# Side-chain preferences of a helical surface on rubrerythrin

A phenylalanine lies among leucines, isoleucines and methionines on the helical surface of rubrerythrin from Candidatus Kryptonia, with charged residues close by. A 94-residue minibinder meets this surface mainly through its first and third helices.

Target sequence, possibly a single domain: MSCEEKEIKNIMIEILRVAIEREKDSFDYYYSASLKACDPSIQKFLLELAEMEKEHRRLLEEKLQQLEAEISVLDGIRSSFEHYE

Starting binder: MDEFFVELIEELAEQFIEEMELAKEFAKENDVSPELSDELLYMIRVLREIANDVKDYPGDPKKVSENLKIIVDKKEIFRDLIEIIAEEIEKKKE

Computed backbone of the complex, before any changes:
């Protein structure tokens, strides 16, 4: 894999990390709002949103782990070729 | 590689659409004003257009960055809409 392709994958990892942080912030926002809401239907709705953010984060974390594993394999292959000139 | 950018943007848009659909159903169940439901529908249409647009320009970093910014900005607007919906429901119960 070229250096350009590895750089592109590192950019994807950063995008995923930002997206994961956004889901964590949204979970905290909705969960905290649910604790402050007086109406039980609003509380339930905000908790449902918080749960949804948690599921979304889990899926993004799985994608991140897969991409990080791909890069680790590619780094190992490239290192094996370093002394081949 | 271009396919991964498309899939990522599509996933982010689809995840956000799920949140908006939940809010739209909640607003409908509680007879919240039609203007709030229409705003949620408009935002869903914007996200669907982003998912379609990325298919036309796969792997363009500038376009990816622009689409991510739109998604992030809409998340802030969505939080504001949630507060307005909650306030309207509380007013109806007073």
């Amino acid at each position: 894999m070229s250096c350009e392709e590895k750089e592109i994958k590192n950019i994807m990892i950063e995008i995923l990390r930002v997206a994961i942080e956004r889901e964590k912030d949204s979970f905290d926002y909705y969960y905290s709002a649910s604790l402050k809401a007086c109406d039980p239907s609003i509380q339930k709705f905000l908790l449902e949103l918080a749960e949804m953010e948690k599921e979304h984060r889990r899926l993004l974390e799985e994608k991140l782990q897969q991409l990080e594993a791909e890069i680790s394999v590619l780094d190992g292959i490239r290192s094996s070729f370093e002394h081949y000139e | 590689m271009d396919e991964f950018f498309v899939e990522l943007i599509e996933e982010l848009a689809e995840q956000f659409i799920e949140e908006m659909e939940l809010a739209k159903e909640f607003a409908k169940e509680n007879d919240v004003s039609p203007e709030l439901s229409d705003e949620l529908l408009y935002m869903i249409r914007v996200l669907r257009e982003i998912a379609n647009d990325v298919k036309d320009y796969p792997g363009d970093p500038k376009k990816v960055s622009e689409n991510l910014k739109i998604i992030v900005d809409k998340k802030e607007i969505f939080r504001d809409l949630i507060e307005i919906i909650a306030e309207e429901i509380e007013k109806k119960k007073e």

All structures and binding outcomes here are computational predictions, untested by experiment. Every mutation is in the binder, and each mutant is built from and compared with the incumbent, the best design up to that point.

## Phenylalanine 4 to tryptophan, phenylalanine 26 to asparagine, arginine 79 to methionine

This mutant is predicted to bind far more weakly. On the first helix, Trp4 adds contact with target Lys9 and Glu70, but the small, polar Asn26 gives up target Ser41 and Ile42, keeping only Phe45. On the third, Met79 cannot hydrogen-bond to target Ser26 as arginine does. Either loss could contribute.

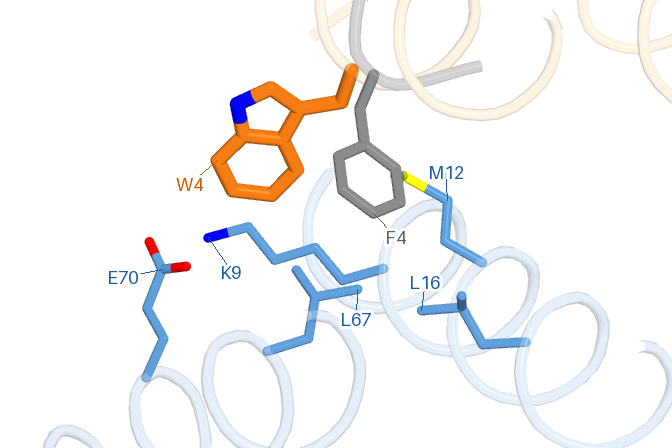
Phenylalanine 4 to tryptophan near target Lys9, Met12, Leu67 and Glu70, with the old side chain gray, the new orange and target residues blue. Dashes in these pictures mark polar contacts in a single prediction; the description keeps to bonds found in a majority of the models.

## Methionine 1 to lysine, leucine 22 to phenylalanine, glutamate 90 to alanine

Predicted binding is essentially unchanged. Phe22, on the first helix, covers the same target residues as leucine: Phe45, Glu48, Leu49 and Met52. Terminal Lys1 only brushes the target, and Ala90 retains little contact with target Ile42.

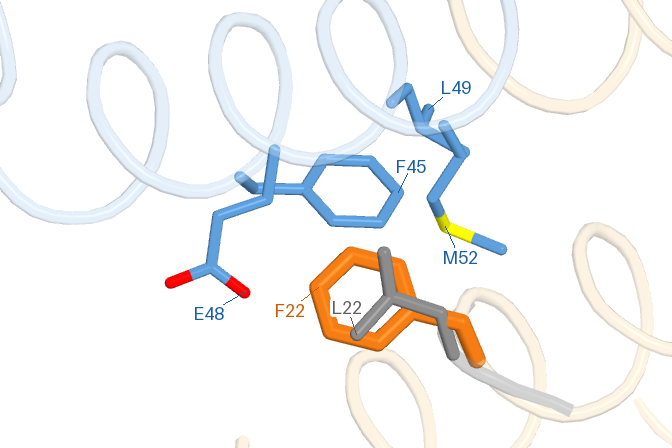
Leucine 22 to phenylalanine, with target Phe45, Glu48, Leu49 and Met52.

## Phenylalanine 26 to methionine, lysine 75 to arginine, arginine 79 to lysine

Predicted binding is reduced. Arg75, on the third helix, preserves salt bridges to target Glu23 and Glu53 and gains the hydrogen bond to target Ser26 that Lys79 loses. Met26 keeps its neighbors, though a flexible chain may cover them less well than a ring.

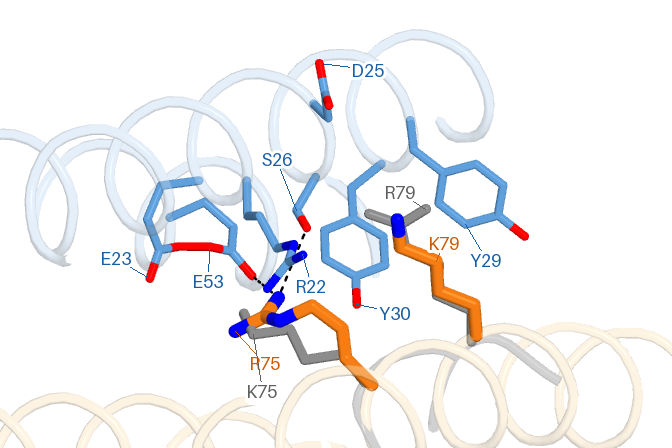
Lysine 75 to arginine and arginine 79 to lysine, with target Glu23, Ser26, Tyr29 and Glu53.

## Glutamate 83 to glutamine, lysine 93 to glutamine

These third-helix mutations leave predicted binding about level. Gln83 still hydrogen-bonds to target Tyr29, and Gln93 replaces a salt bridge to target Asp39 with a hydrogen bond. Neutral polar partners appear sufficient.

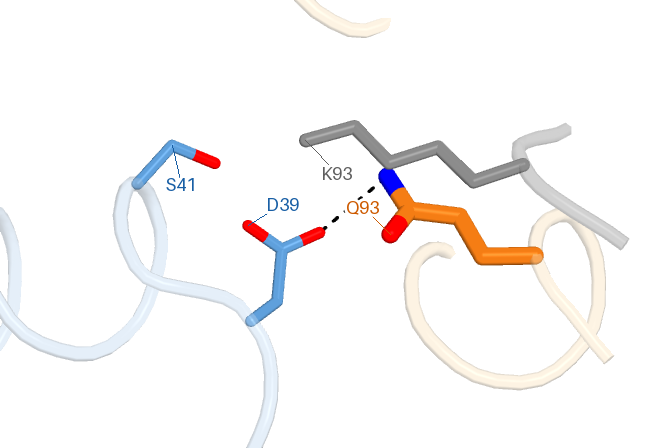
Lysine 93 to glutamine, with target Asp39 and Ser41.

## Leucine 8 to phenylalanine, valine 72 to isoleucine, glutamate 83 to arginine

Predicted binding hardly moves. Phe8, on the first helix, adds target Ala19 to Ile15 and Leu16, and Ile72, on the third, settles against target Arg22. Arg83 loses the hydrogen bond to target Tyr29, so gains and losses may cancel.

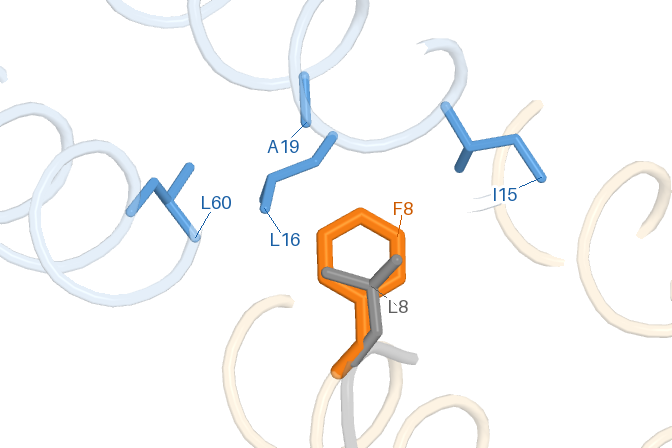
Leucine 8 to phenylalanine, with target Ile15, Leu16 and Ala19.

## Leucine 68 to phenylalanine

This mutant is predicted to bind more tightly and becomes the incumbent. From the third helix, leucine reaches only target Ile15, whereas the ring also spans Val18 and Ala19. Burying more of this nonpolar patch probably explains the gain.

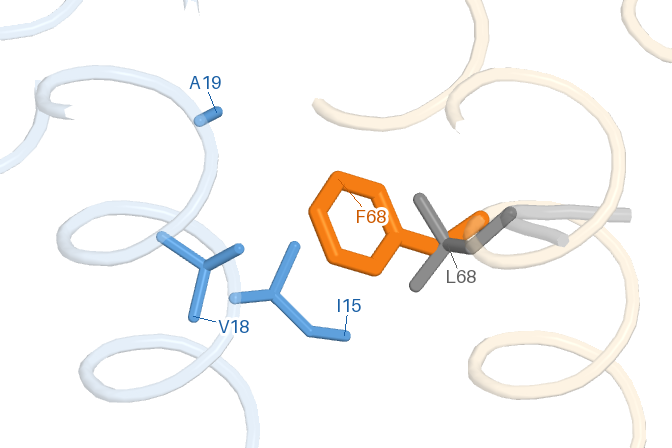
Leucine 68 to phenylalanine, with target Ile15, Val18 and Ala19.

## Glutamate 18 to glutamine, arginine 79 to glutamate

Predicted binding stays much the same. Gln18, on the first helix, keeps the hydrogen bond to target His56. Despite its reversed charge, Glu79 still bonds to target Ser26 and lies against Tyr29 and Tyr30, suggesting that positive charge is dispensable here.

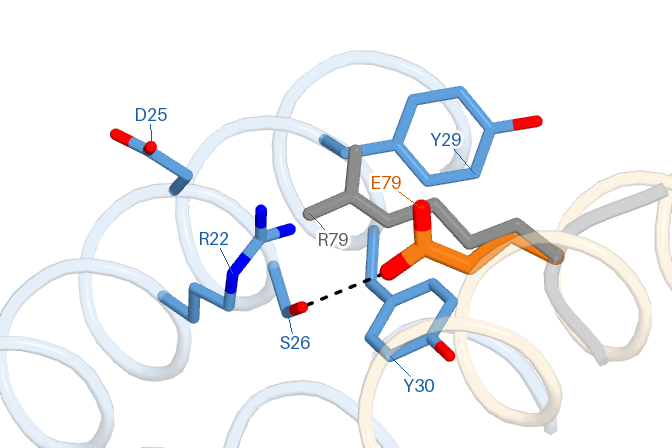
Arginine 79 to glutamate, with target Ser26, Tyr29 and Tyr30.

## Glutamate 19 to alanine, glutamate 76 to aspartate

No clear change in binding is predicted. Ala19, on the first helix, loses a hydrogen bond to target His56 but escapes the like charges of target Glu23 and Glu53, perhaps an even trade. The shorter Asp76 retains the salt bridge to target Arg22.

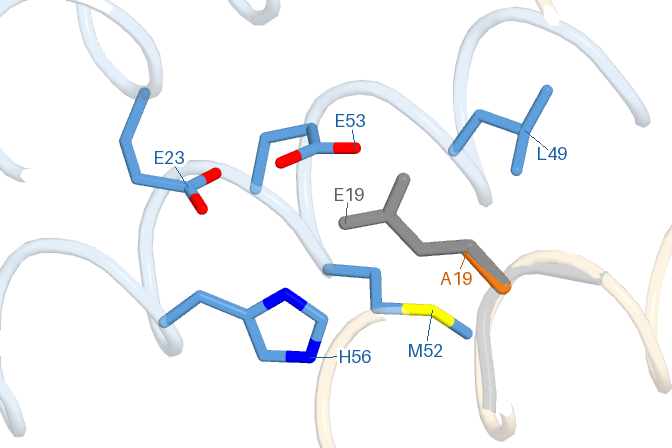
Glutamate 19 to alanine, with target Glu23, Glu53 and His56.

## Phenylalanine 4 to glutamine, phenylalanine 26 to tryptophan, lysine 93 to asparagine

The mutant roughly matches the incumbent in predicted binding. Gln4 trades target Leu67 for Met12 and a hydrogen bond to Lys9. Trp26 keeps a ring against target Ile42 and Phe45 and hydrogen-bonds to Ser41, while Asn93 swaps the salt bridge to target Asp39 for a hydrogen bond.

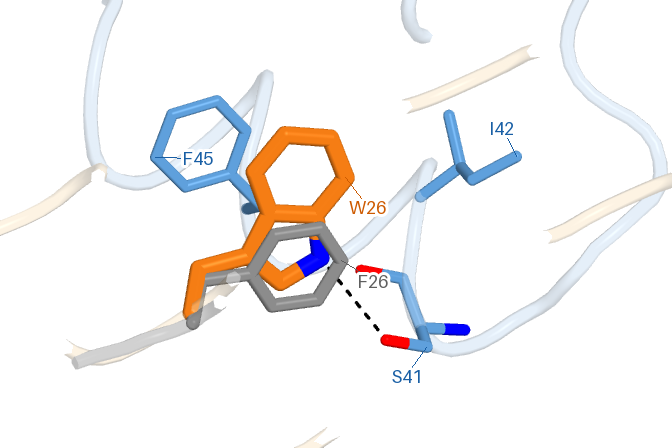
Phenylalanine 26 to tryptophan, with target Ser41, Ile42 and Phe45.

## Alanine 23 to tyrosine, isoleucine 82 to tyrosine

This pair is predicted to bind more weakly. Both original residues touch target Phe45, from different helices. Tyr23 adds a hydrogen bond to target Tyr30, but Tyr82 leaves target Phe45 and Leu49 for Tyr29, Ile42 and Leu46, and binder Glu19 loses target His56. Two large rings may crowd this region.

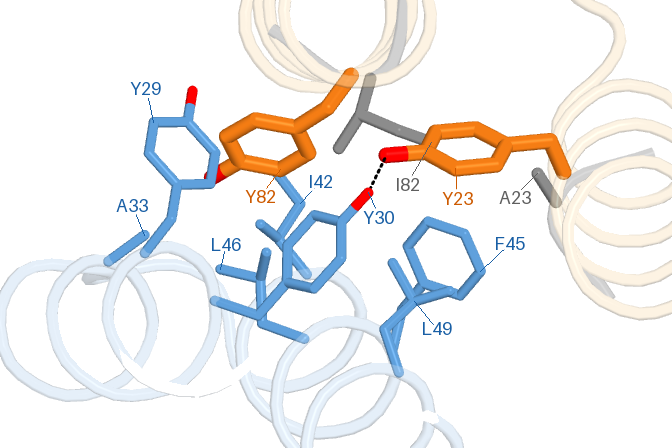
Alanine 23 and isoleucine 82 to tyrosine, with target Tyr29, Tyr30, Phe45 and Leu49.

## Glutamate 18 to leucine

Predicted binding is about the same. Leu18 merely grazes target Met52, and binder positions 15, 18 and 19 all lose hydrogen bonds to target His56. Those bonds seem to matter little, or a new salt bridge from binder Glu11 to target Lys63 compensates.

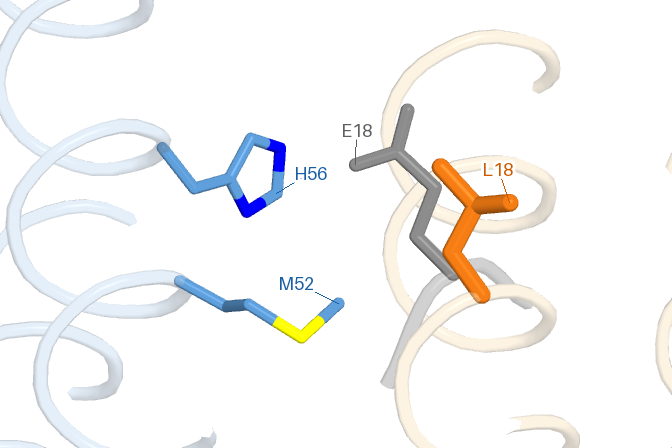
Glutamate 18 to leucine, with target Met52 and His56.

## Methionine 1 to serine, phenylalanine 4 to glutamine

Predicted binding is improved, and both mutations are carried forward. Ser1 makes no lasting contact, while Gln4 again leaves target Leu67 for Met12 and a hydrogen bond to Lys9. Polar residues may suit this edge, although Gln4 brought no net gain in its earlier combination and cannot be credited alone.

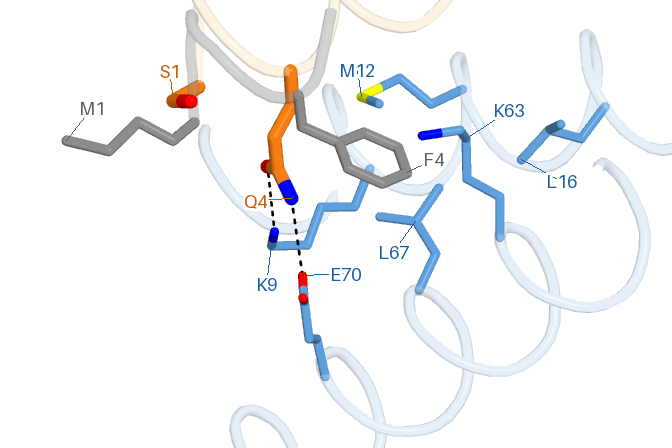
Methionine 1 to serine and phenylalanine 4 to glutamine, with target Lys9, Met12 and Leu67.

## Phenylalanine 5 to leucine, leucine 22 to phenylalanine, alanine 86 to valine

Tighter binding is predicted, making this triple mutant the incumbent. Leu5, on the first helix, keeps target Ile8 and Met12 but releases Ile11. Phe22 retains its neighbors around target Phe45, and Val86, on the third helix, stays on target Ile42. These two larger side chains may fit more snugly, but the contacts do not identify the cause.

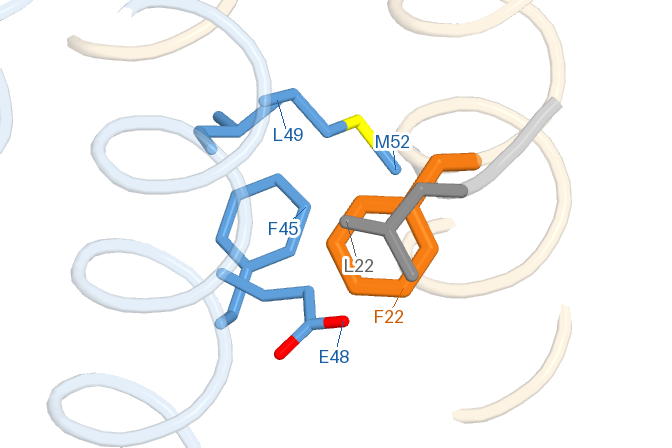
Leucine 22 to phenylalanine, with target Phe45, Glu48, Leu49 and Met52.

## Serine 1 to threonine, glutamate 19 to glutamine, lysine 93 to tyrosine

Here predicted binding is reduced. Thr1 remains peripheral, and Gln19 turns repulsion from target Glu53 into a hydrogen bond while losing its bond to His56. Tyr93 forfeits the salt bridge to target Asp39 and the hydrogen bond to Ser41. Unlike glutamine or asparagine, it forms no replacement bond to Asp39, a plausible cause.

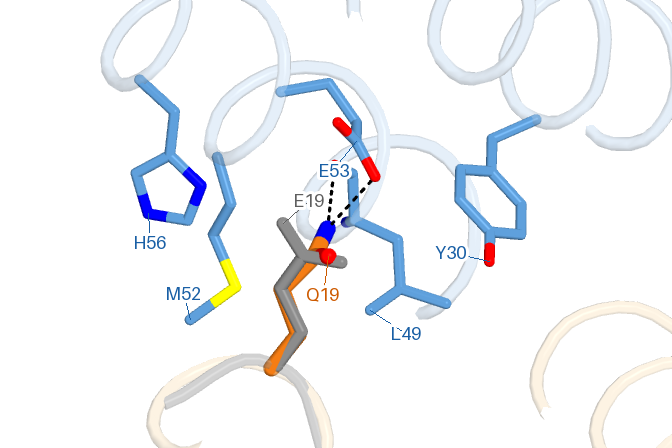
Glutamate 19 to glutamine, with target Leu49, Met52, Glu53 and His56.

## Glutamate 11 to phenylalanine

Predicted binding holds steady. This first-helix position exchanges a salt bridge to target Lys63 for packing against Leu59, Leu60 and Lys63, apparently of similar value.

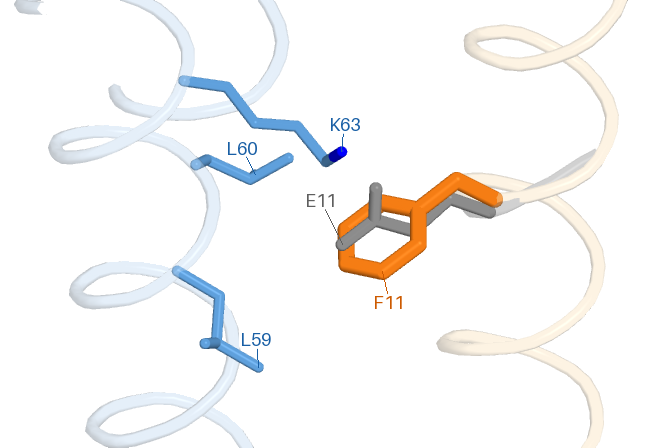
Glutamate 11 to phenylalanine, with target Leu59, Leu60 and Lys63.

## Leucine 12 to glycine

The mutant is predicted to bind more weakly. Leucine rests against target Leu60, whereas glycine has no side chain to offer. Lost nonpolar packing is a likely reason, and glycine may also loosen the first helix.

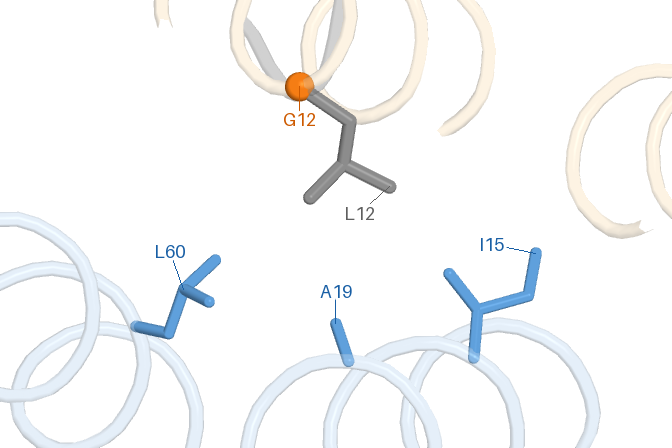
Leucine 12 to glycine, with target Ile15, Ala19 and Leu60.

## Alanine 23 to serine

Predicted binding is effectively unaltered. Serine touches target Phe45 as alanine does, suggesting that small size matters more here than polarity.

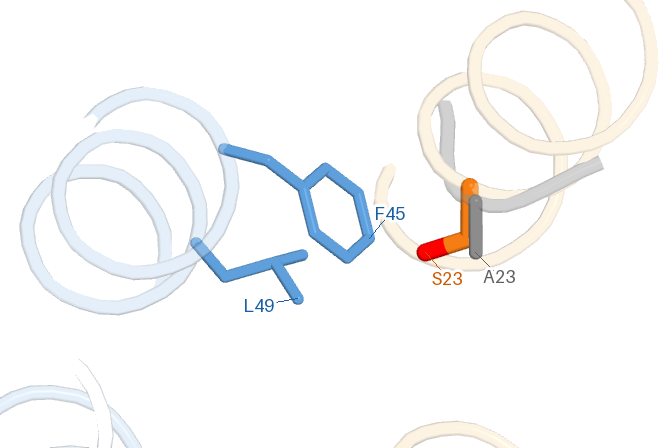
Alanine 23 to serine, with target Phe45 and Leu49.

## Glutamate 19 to serine, proline 61 to isoleucine

Little changes in predicted binding. Like alanine, Ser19 sheds both the bond to target His56 and the repulsion from Glu53. Ile61, on the third helix, takes over proline's contact with target Ile11.

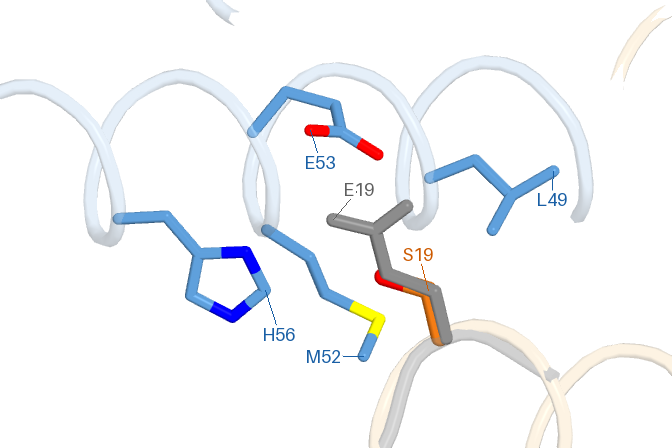
Glutamate 19 to serine, with target Met52, Glu53 and His56.

## Proline 58 to glycine, isoleucine 82 to valine

Predicted binding remains comparable. Position 58 lies in a loop and has no persistent target contact with either residue. Val82, though smaller than isoleucine, still reaches target Tyr30, Phe45 and Leu49.

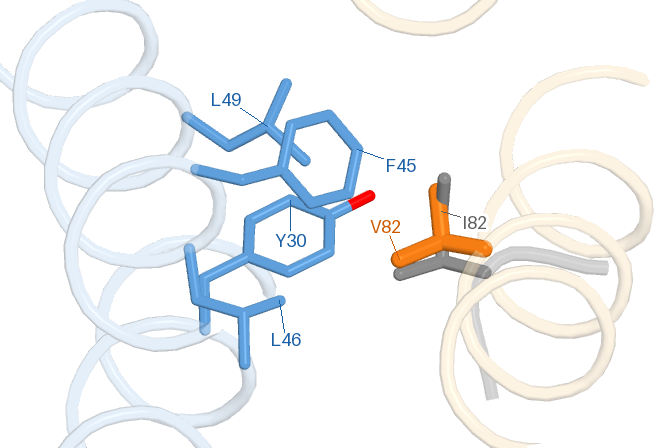
Isoleucine 82 to valine, with target Tyr30, Phe45 and Leu49.

## The final design and the target's preferences

The best design carries Ser1, Gln4, Leu5, Phe22, Phe68 and Val86. It has a confidently modelled interface and is predicted to bind far more tightly than the starting binder.

Final sequence: SDEQLVELIEELAEQFIEEMEFAKEFAKENDVSPELSDELLYMIRVLREIANDVKDYPGDPKKVSENFKIIVDKKEIFRDLIEIIVEEIEKKKE

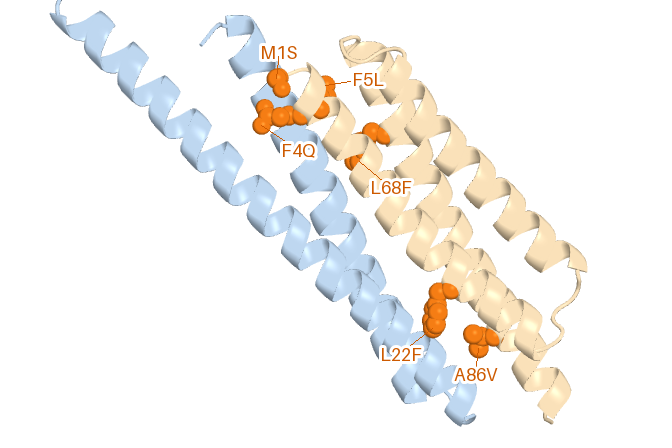
The final complex, with the target pale blue, the binder pale orange and side chains that differ from the start as orange spheres.

The predictions favor nonpolar coverage along both binder helices. The clearest evidence, from single mutations, supports phenylalanine at binder position 68 over target Ile15, Val18 and Ala19, and retaining leucine at 12 against target Leu60. Around target Phe45 and Ile42, combined mutations suggest an aromatic ring at 26, phenylalanine or leucine at 22, a small residue at 23, and compact aliphatic residues at 82 and 86. Polar residues at 1 and 4, with leucine at 5, suit the opposite end.

Charge appears more negotiable. Binder positions 11, 18 and 19 accept substitutions, and 79 and 83 tolerate charge reversal in the combinations tried. Salt bridges from 75 and 76 to target Glu53 and Arg22 persist, though their removal is untested, and 93 seems to need only a hydrogen-bonding partner for target Asp39. The predictions argue against glycine at 12 and, less certainly, against paired tyrosines at 23 and 82, loss of the ring at 26, and tyrosine at 93.